The starting design was a nanobody directed against a bacterial toxin of the RelE/ParE family, from a type II toxin-antitoxin system.

Target sequence: MRIVFRARALRHLREIEHHIDQDNPKAAARVIVRLESAINTLADHPFSAPAGTVRGTRQLTVSGSRYLVVYLVGDDEVTILAVLHAARHIRS

Starting nanobody: QVQLVESGGGLVQAEGSLRLSCLVSGDDISLYSVGWYRQAPGKQREFVARIFPNGATEYADSVRGRFTISKDNSKKTLYLQMGSLQPEDTAVYYCRLLASDSYWGQGTQVTVSS

Here is the predicted structure of the unmutated complex.
Amino acid sequence: MRIVFRARALRHLREIEHHIDQDNPKAAARVIVRLESAINTLADHPFSAPAGTVRGTRQLTVSGSRYLVVYLVGDDEVTILAVLHAARHIRS
Amino acid sequence: QVQLVESGGGLVQAEGSLRLSCLVSGDDISLYSVGWYRQAPGKQREFVARIFPNGATEYADSVRGRFTISKDNSKKTLYLQMGSLQPEDTAVYYCRLLASDSYWGQGTQVTVSS
């Protein structure tokens, strides 16, 4: 399946990178690579994460991090809706 | 060893265009996010644009619609096409690779005169 990002999800990724990068550029790179790798697994395994509270959405917990990926499974594409951090607010 | 080398900077008149290039050696730009940042004298480095491994792009609001990021994986090169340049775009432009570490080029100066 094709991975498509909503603008909000791209903004979340940029904000995550920027926030961490201020103190630890190496950690910022590693977190972004981990998030991108986890998102890319959804192209082949779109139903591997539990269903979310909204019909058609799912929430992928990114292993080894405090981030969640919220996404929607369509016919030919997975749409990434948001990337959220459980311990702090990511811009809404 | 990963190295990033920017080129294509220079002096240009307002409303002009430039195309920056960043040659990446020692890693594969098809696997990772690559992007452009800039730093004007006395200011903090700011995000400009990023391209993800799947081809999705992200732009800072200040450059959206004027700048276009692209890459050529076979040439291992990241590009920034800058149009409608303004004096406030004057900065050192850096490319960045987000891989097992954060890698930066040494930068290329862009100066936009009025």
């Amino acid at each position: 399946m094709r991975i498509v990002f909503r603008a909000r999800a791209l903004r979340h990724l940029r904000e995550i990178e920027h926030h961490i990068d201020q103190d630890n550029p190496k950690a910022a790179a590693r977190v972004i690579v981990r998030l991108e790798s986890a998102i890319n697994t959804l192209a082949d395994h779109p139903f591997s994460a539990p269903a979310g509270t909204v019909r058609g959405t799912r929430q992928l917990t990114v292993s080894g991090s405090r981030y969640l990926v919220v996404y929607l499974v369509g016919d030919d594409e997975v749409t990434i809706l948001a990337v959220l951090h459980a311990a702090r607010h990511i811009r809404s | 060893q990963v190295q990033l080398v920017e080129s294509g900077g220079g002096l240009v008149q307002a409303e002009g265009s430039l195309r920056l290039s960043c040659l990446v050696s020692g890693d594969d730009i098809s696997l990772y996010s690559v992007g452009w940042y800039r730093q004007a004298p006395g200011k903090q480095r700011e995000f400009v644009a990023r391209i993800f491994p799947n081809g999705a792009t992200e732009y800072a609001d200040s450059v959206r619609g004027r700048f276009t990021i692209s890459k050529d994986n076979s040439k291992k090169t990241l590009y920034l096409q800058m149009g409608s340049l303004q004096p406030e775009d004057t900065a050192v432009y850096y490319c960045r690779l987000l891989a097992s570490d954060s890698y930066w080029g040494q930068g290329t100066q862009v100066t936009v005169s009025s």

All structures and outcomes described here were computed, and none was measured. Numbering is sequential along each chain rather than following an antibody scheme.

The nanobody sat against the target's helices and a neighboring strand. In CDR2, F52 lay on target L10, L13 and E36, while N54 and A56 reached strand residues I3 and F5. Binder R50, E58 and R96 formed salt bridges with the patch of target R14, E17 and D21. CDR3 covered target P25, K26, A29 and I32, and CDR1 met V33 and E36. Each variant was compared with its parent, the best design up to that point.

## Variant 1: position 53

The first substitution was P to A at position 53, where the CDR2 proline rested against target E36. Predicted affinity increased greatly, and this variant became the parent. A53 made a backbone hydrogen bond to E36. Proline has no amide hydrogen to donate, so replacing it probably freed the backbone to engage the carboxylate.

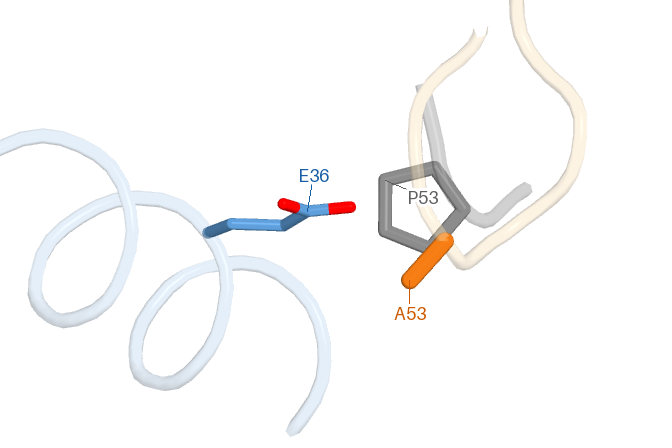
P to A at position 53 beside target E36, with the old side chain gray, the new one orange and target residues blue. Throughout, dashed lines are the polar contacts of just the one model drawn; some don't hold up in repeat predictions, and the text doesn't count them.

## Variant 2: position 100

In CDR3, S to P at position 100 replaced a serine that grazed target K26 and R30. The variant ranked far lower and was dropped. No reliable binding pose emerged, perhaps because proline restricted the loop's backbone.

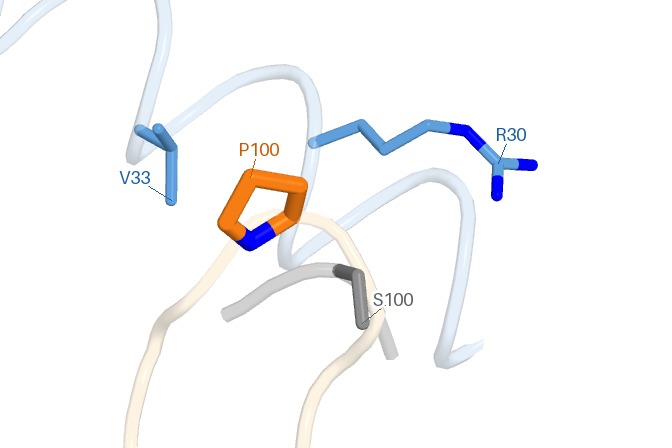
S to P at position 100, with target R30 and V33.

## Variant 3: position 101

Next came D to Y at position 101, whose aspartate lay against target K26. This was predicted to be very harmful, and the complex could not be modelled with confidence. A bulky, neutral ring may have been a poor replacement for a small acid beside lysine.

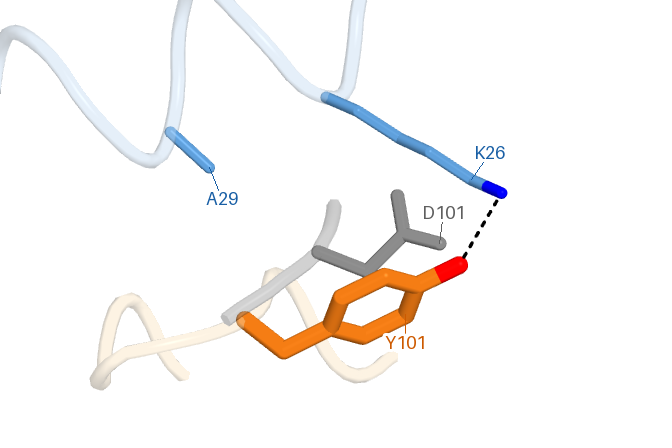
D to Y at position 101, with target K26 and A29.

## Variant 4: position 32

Y to F at position 32 removed the hydroxyl from a CDR1 ring lying on target V33. The variant underperformed in silico and was set aside. F32 still packed against V33, so the contacts did not explain the loss.

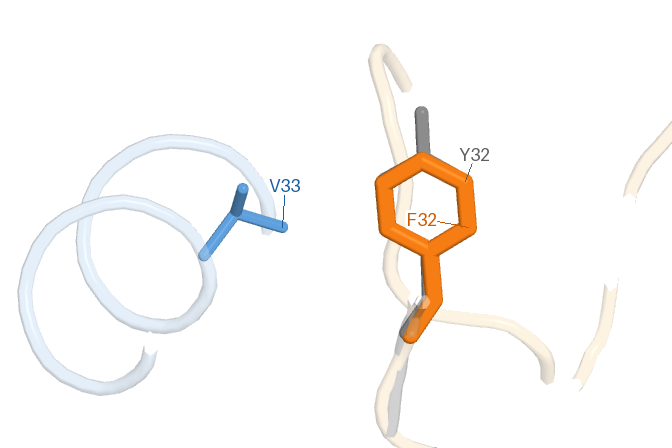
Y to F at position 32, with target V33.

## Variant 5: position 52

F to Y at position 52 added a hydroxyl to the ring covering target L10, L13 and E36. The result was a better predicted binder and the new parent. Y52 touched the same residues. Tyrosine may have suited this boundary between greasy and charged surface, although no new hydrogen bond appeared.

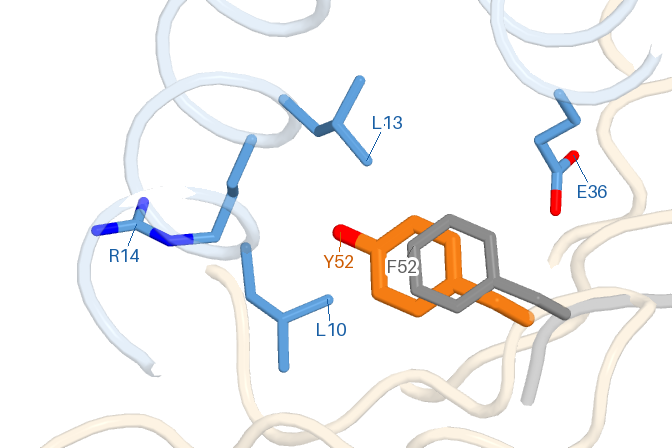
F to Y at position 52, with target L10, L13, R14 and E36.

## Variant 6: position 100

In this parent, the backbone of S100 hydrogen-bonded to target R30. With S to W at position 100, predicted affinity decreased, and serine stayed. Tryptophan kept the bond and added packing on R30 and V33. Together with the proline result, this suggested that the loop preferred a small, flexible residue here.

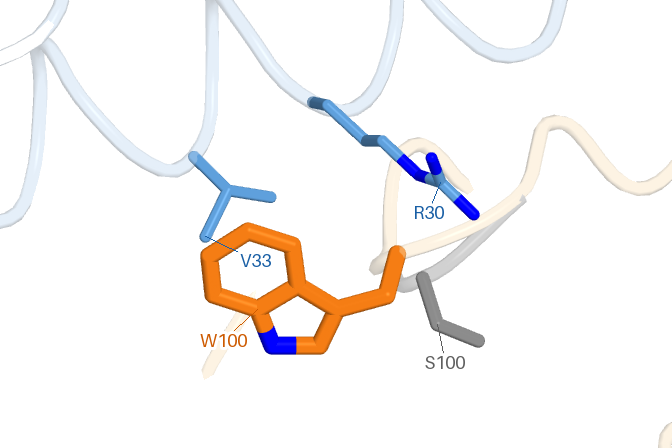
S to W at position 100, with target R30 and V33.

## Variant 7: position 58

E to T at position 58 replaced a glutamate that packed against target L10 and R14 and formed a salt bridge with the latter. The variant ranked lower and was discarded. Threonine only brushed those residues, and losing the charge pair was the likely cost. Binder L98 gained contact with target E17, but S100 lost its bond to R30.

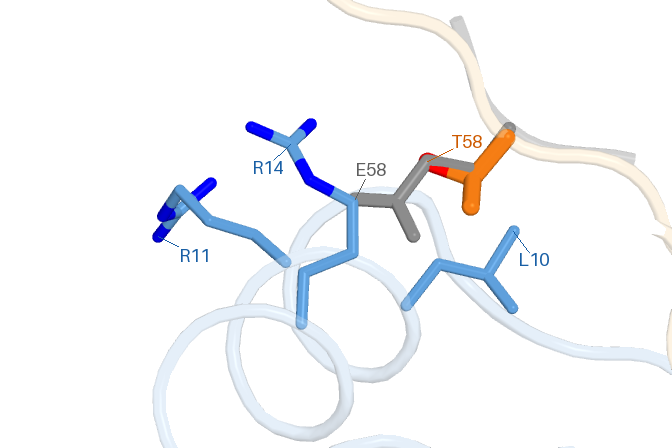
E to T at position 58, with target L10, R11 and R14.

## Variant 8: positions 54 and 58

N to R at position 54 was combined with E to G at position 58. The asparagine had rested on target F5, and the glutamate on L10 and R14. This was a much poorer predicted binder, so neither was kept. R54 reached target I3 and N40, G58 made no lasting contact, and binder S33 lost its hydrogen bond to E36, although L98 again met E17. The missing salt bridge probably contributed, but the two effects could not be separated.

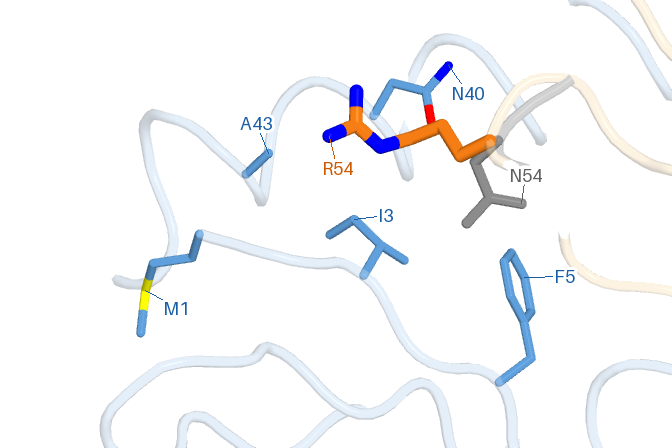
N to R at position 54, with target M1, I3, F5, N40 and A43.

## Variant 9: position 58

E to D at position 58 shortened the acid that contacted target L10 and R14. The variant outperformed the parent in silico and replaced it. D58 retained the L10 contact and the salt bridge, even as binder R64 came near the like-charged R14. Unlike threonine or glycine, aspartate preserved the charge, and its shorter chain may have been cheaper to hold in place.

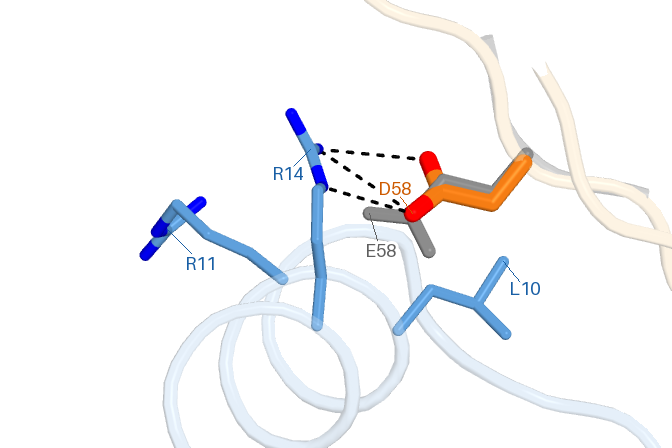
E to D at position 58, with target L10, R11 and R14.

## Variant 10: position 57

T to S at position 57 trimmed a CDR2 residue that scarcely reached target L10. The substitution was predicted to be harmless but no improvement, so threonine remained. Serine was equally peripheral, suggesting that the methyl group contributed little.

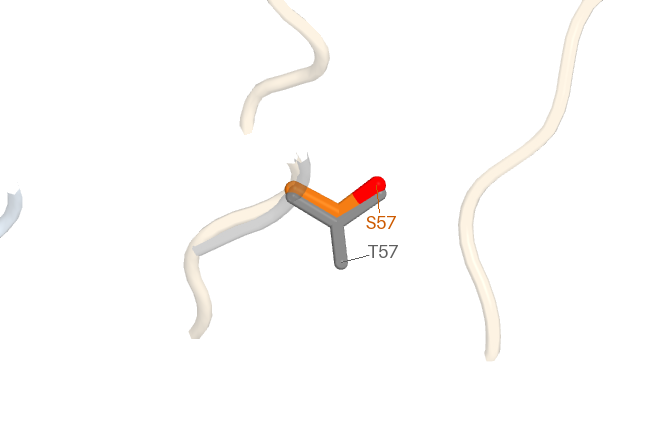
T to S at position 57, with no target residue near enough to draw.

## Variant 11: position 57

T to W at position 57 put a large ring at the same marginal contact with target L10. Predicted affinity decreased sharply, and the parent stood. Tryptophan hardly touched L10 either. Binder Y37 gained packing on target E17, but Y32 left V33, L98 left A29, and N54 lost its hydrogen bond to the I3 backbone. The bulk seemed to disturb the wider pose.

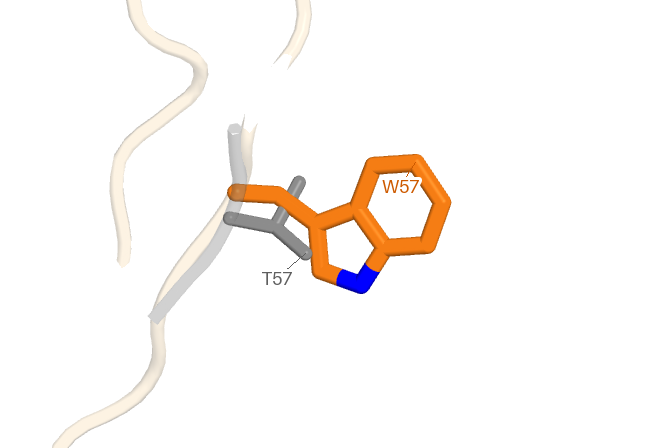
T to W at position 57, with no target residue near enough to draw.

## Variant 12: positions 98 and 102

L to I at position 98 accompanied S to D at position 102. The leucine had packed on target A29 and I32, and the serine on P25. The pair ranked far lower and was abandoned. I98 now met I32 and V33, and D102 met A29. Binder R96 lost its salt bridge to D21, while Y32 and D101 left V33 and K26. Either substitution could have shifted CDR3.

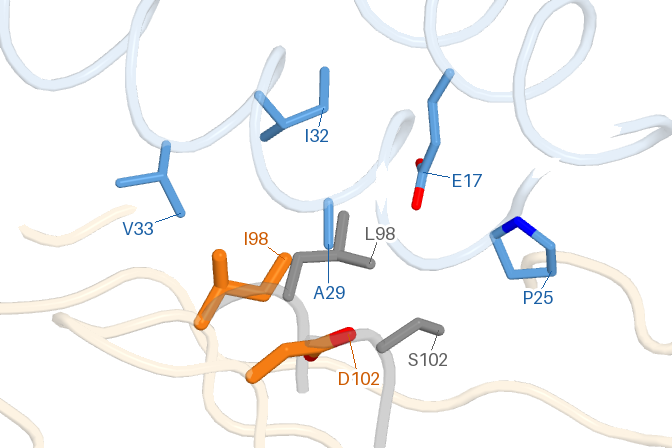
L to I at position 98 and S to D at position 102, with target E17, P25, A29, I32 and V33.

## Variant 13: positions 33 and 101

S to K at position 33 was paired with D to E at position 101. The serine's backbone had bonded to target E36, and the aspartate had touched K26. The variant underperformed badly in silico and was dropped. No dependable pose was found. Both side chains were longer, so crowding was plausible, but neither could be blamed individually.

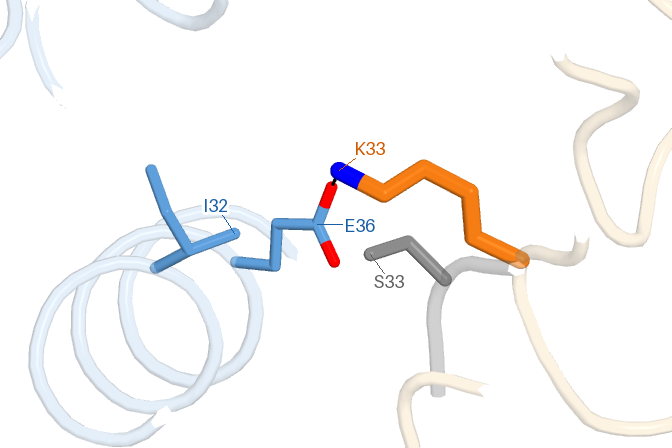
S to K at position 33, with target I32 and E36.

## Variant 14: position 50

R to A at position 50 removed the CDR2 arginine that formed a salt bridge with target E17. The variant was a far poorer predicted binder, and arginine was retained. The model gave no trustworthy pose, suggesting that this charge pair helped anchor the nanobody.

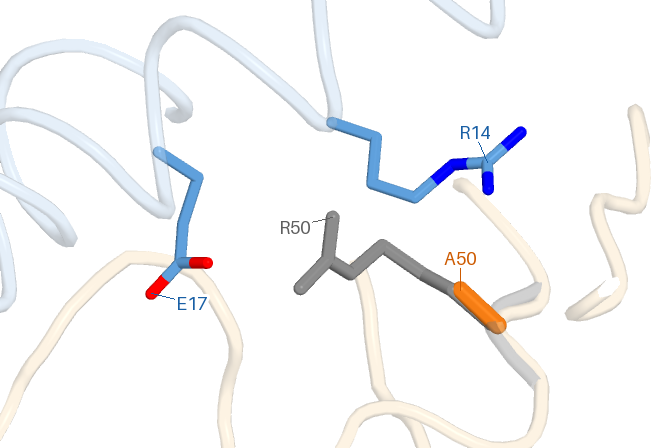
R to A at position 50, laid onto the parent's pose, with target R14 and E17.

## Variant 15: position 59

Y to K at position 59 altered a residue in glancing contact with target R14. Predicted affinity was essentially unchanged, and the parent was kept. Lysine also stayed at the fringe, which probably explained the tolerance, although binder N54 lost its bond to the I3 backbone.

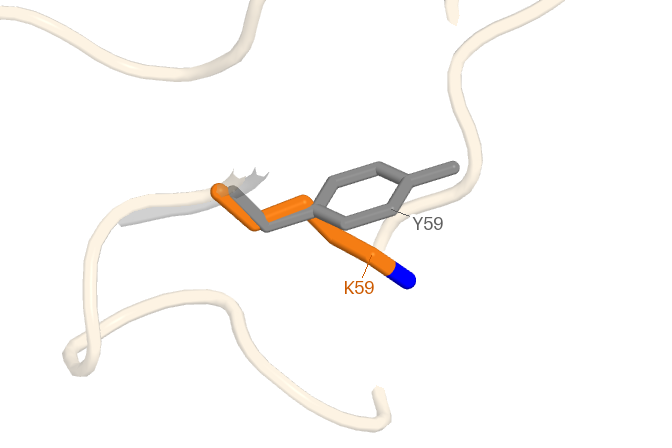
Y to K at position 59, with no target residue near enough to draw.

## Variant 16: positions 54 and 98

N to D at position 54 came with L to V at position 98. The asparagine had bonded to the backbone of target I3, and the leucine had covered A29 and I32. Together they were predicted to be very harmful and were discarded. The pose became uncertain. Aspartate could have been repelled by target E36, or valine could have been too short for its hydrophobic patch.

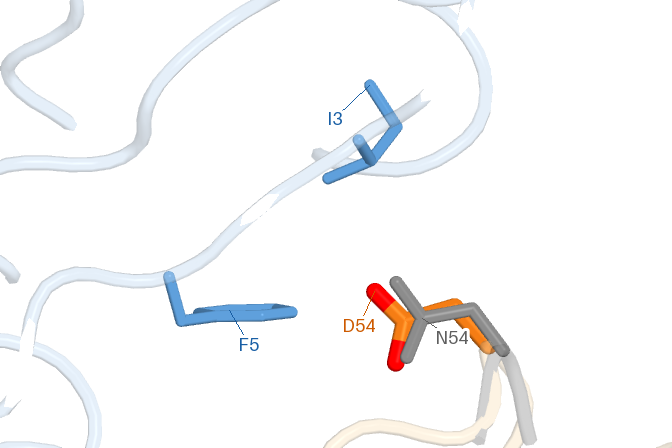
N to D at position 54, laid onto the parent's pose, with target I3 and F5.

## Variant 17: position 99

A to V at position 99 enlarged a CDR3 residue that lightly touched target A29, R30 and V33. It ranked much lower, so alanine stayed. Valine brushed only V33. Binder Y37 gained packing on E17, but Y32 left V33, L98 left I32, and R96 lost D21. The branched side chain probably displaced the loop.

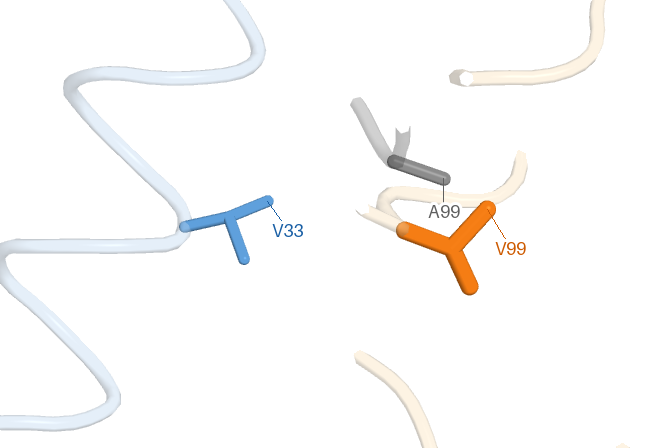
A to V at position 99, with target V33.

## Variant 18: positions 33 and 54

S to A at position 33 was combined with N to L at position 54. The serine had made a backbone hydrogen bond to target E36, and the asparagine had bonded to the I3 backbone. Predicted affinity increased, and both were kept. A33 only skimmed I32 and E36, whereas L54 packed on F5, E36, I39 and N40 and bonded to E36 through its backbone. Binder R50, Y52 and A56 gained packing on E17, I32 and L10, respectively. Leucine plausibly suited the hydrophobic surface between strand and helix better than a polar or charged residue, but neither substitution was tested alone.

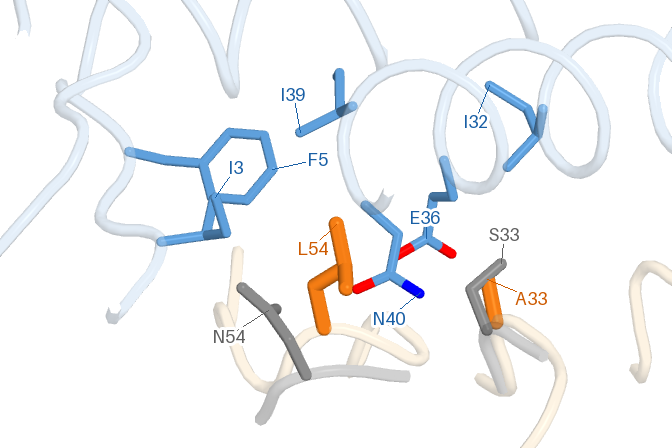
N to L at position 54 and S to A at position 33, with target I3, F5, I32, E36, I39 and N40.

## The final design

The best design carried A33, Y52, A53, L54 and D58. It ranked far higher than the start, and its interface was predicted with confidence.

Final nanobody: QVQLVESGGGLVQAEGSLRLSCLVSGDDISLYAVGWYRQAPGKQREFVARIYALGATDYADSVRGRFTISKDNSKKTLYLQMGSLQPEDTAVYYCRLLASDSYWGQGTQVTVSS

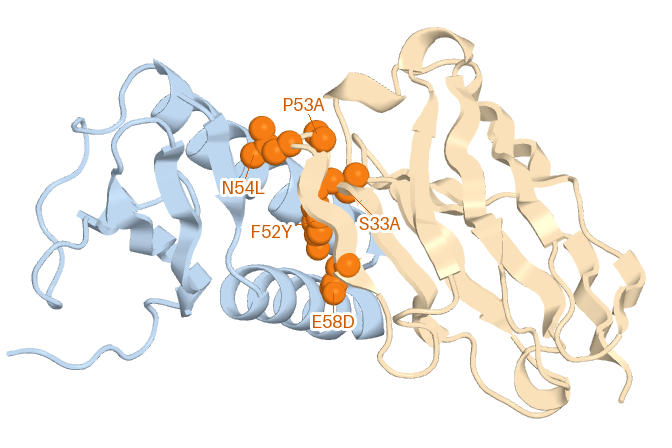
The final complex, with the target pale blue, the binder pale orange and side chains that differ from the start as orange spheres.

## What the target wanted

The predictions favored a CDR2 with tyrosine at 52 over target L10, L13 and I32, and alanine at 53, whose backbone could bond to E36. Leucine at 54 against F5 and I39 was favored in combination with alanine at 33. The charged patch called for complementary partners: arginine at 50 for E17, and an acid at 58, preferably aspartate, for R14. Binder R96 also paired with E17 and D21, though it was never varied.

Elsewhere, the predictions favored keeping Y32 on target V33, small residues at 99 and 100, and D101 beside K26. L98 on A29 and I32 also appeared worth keeping, although it was changed only in pairs. Serine at 57 and lysine at 59 were tolerated. The models argued against proline at 53 or 100, added bulk at 57 or 99 to 101, and removing the charges at 50 and 58.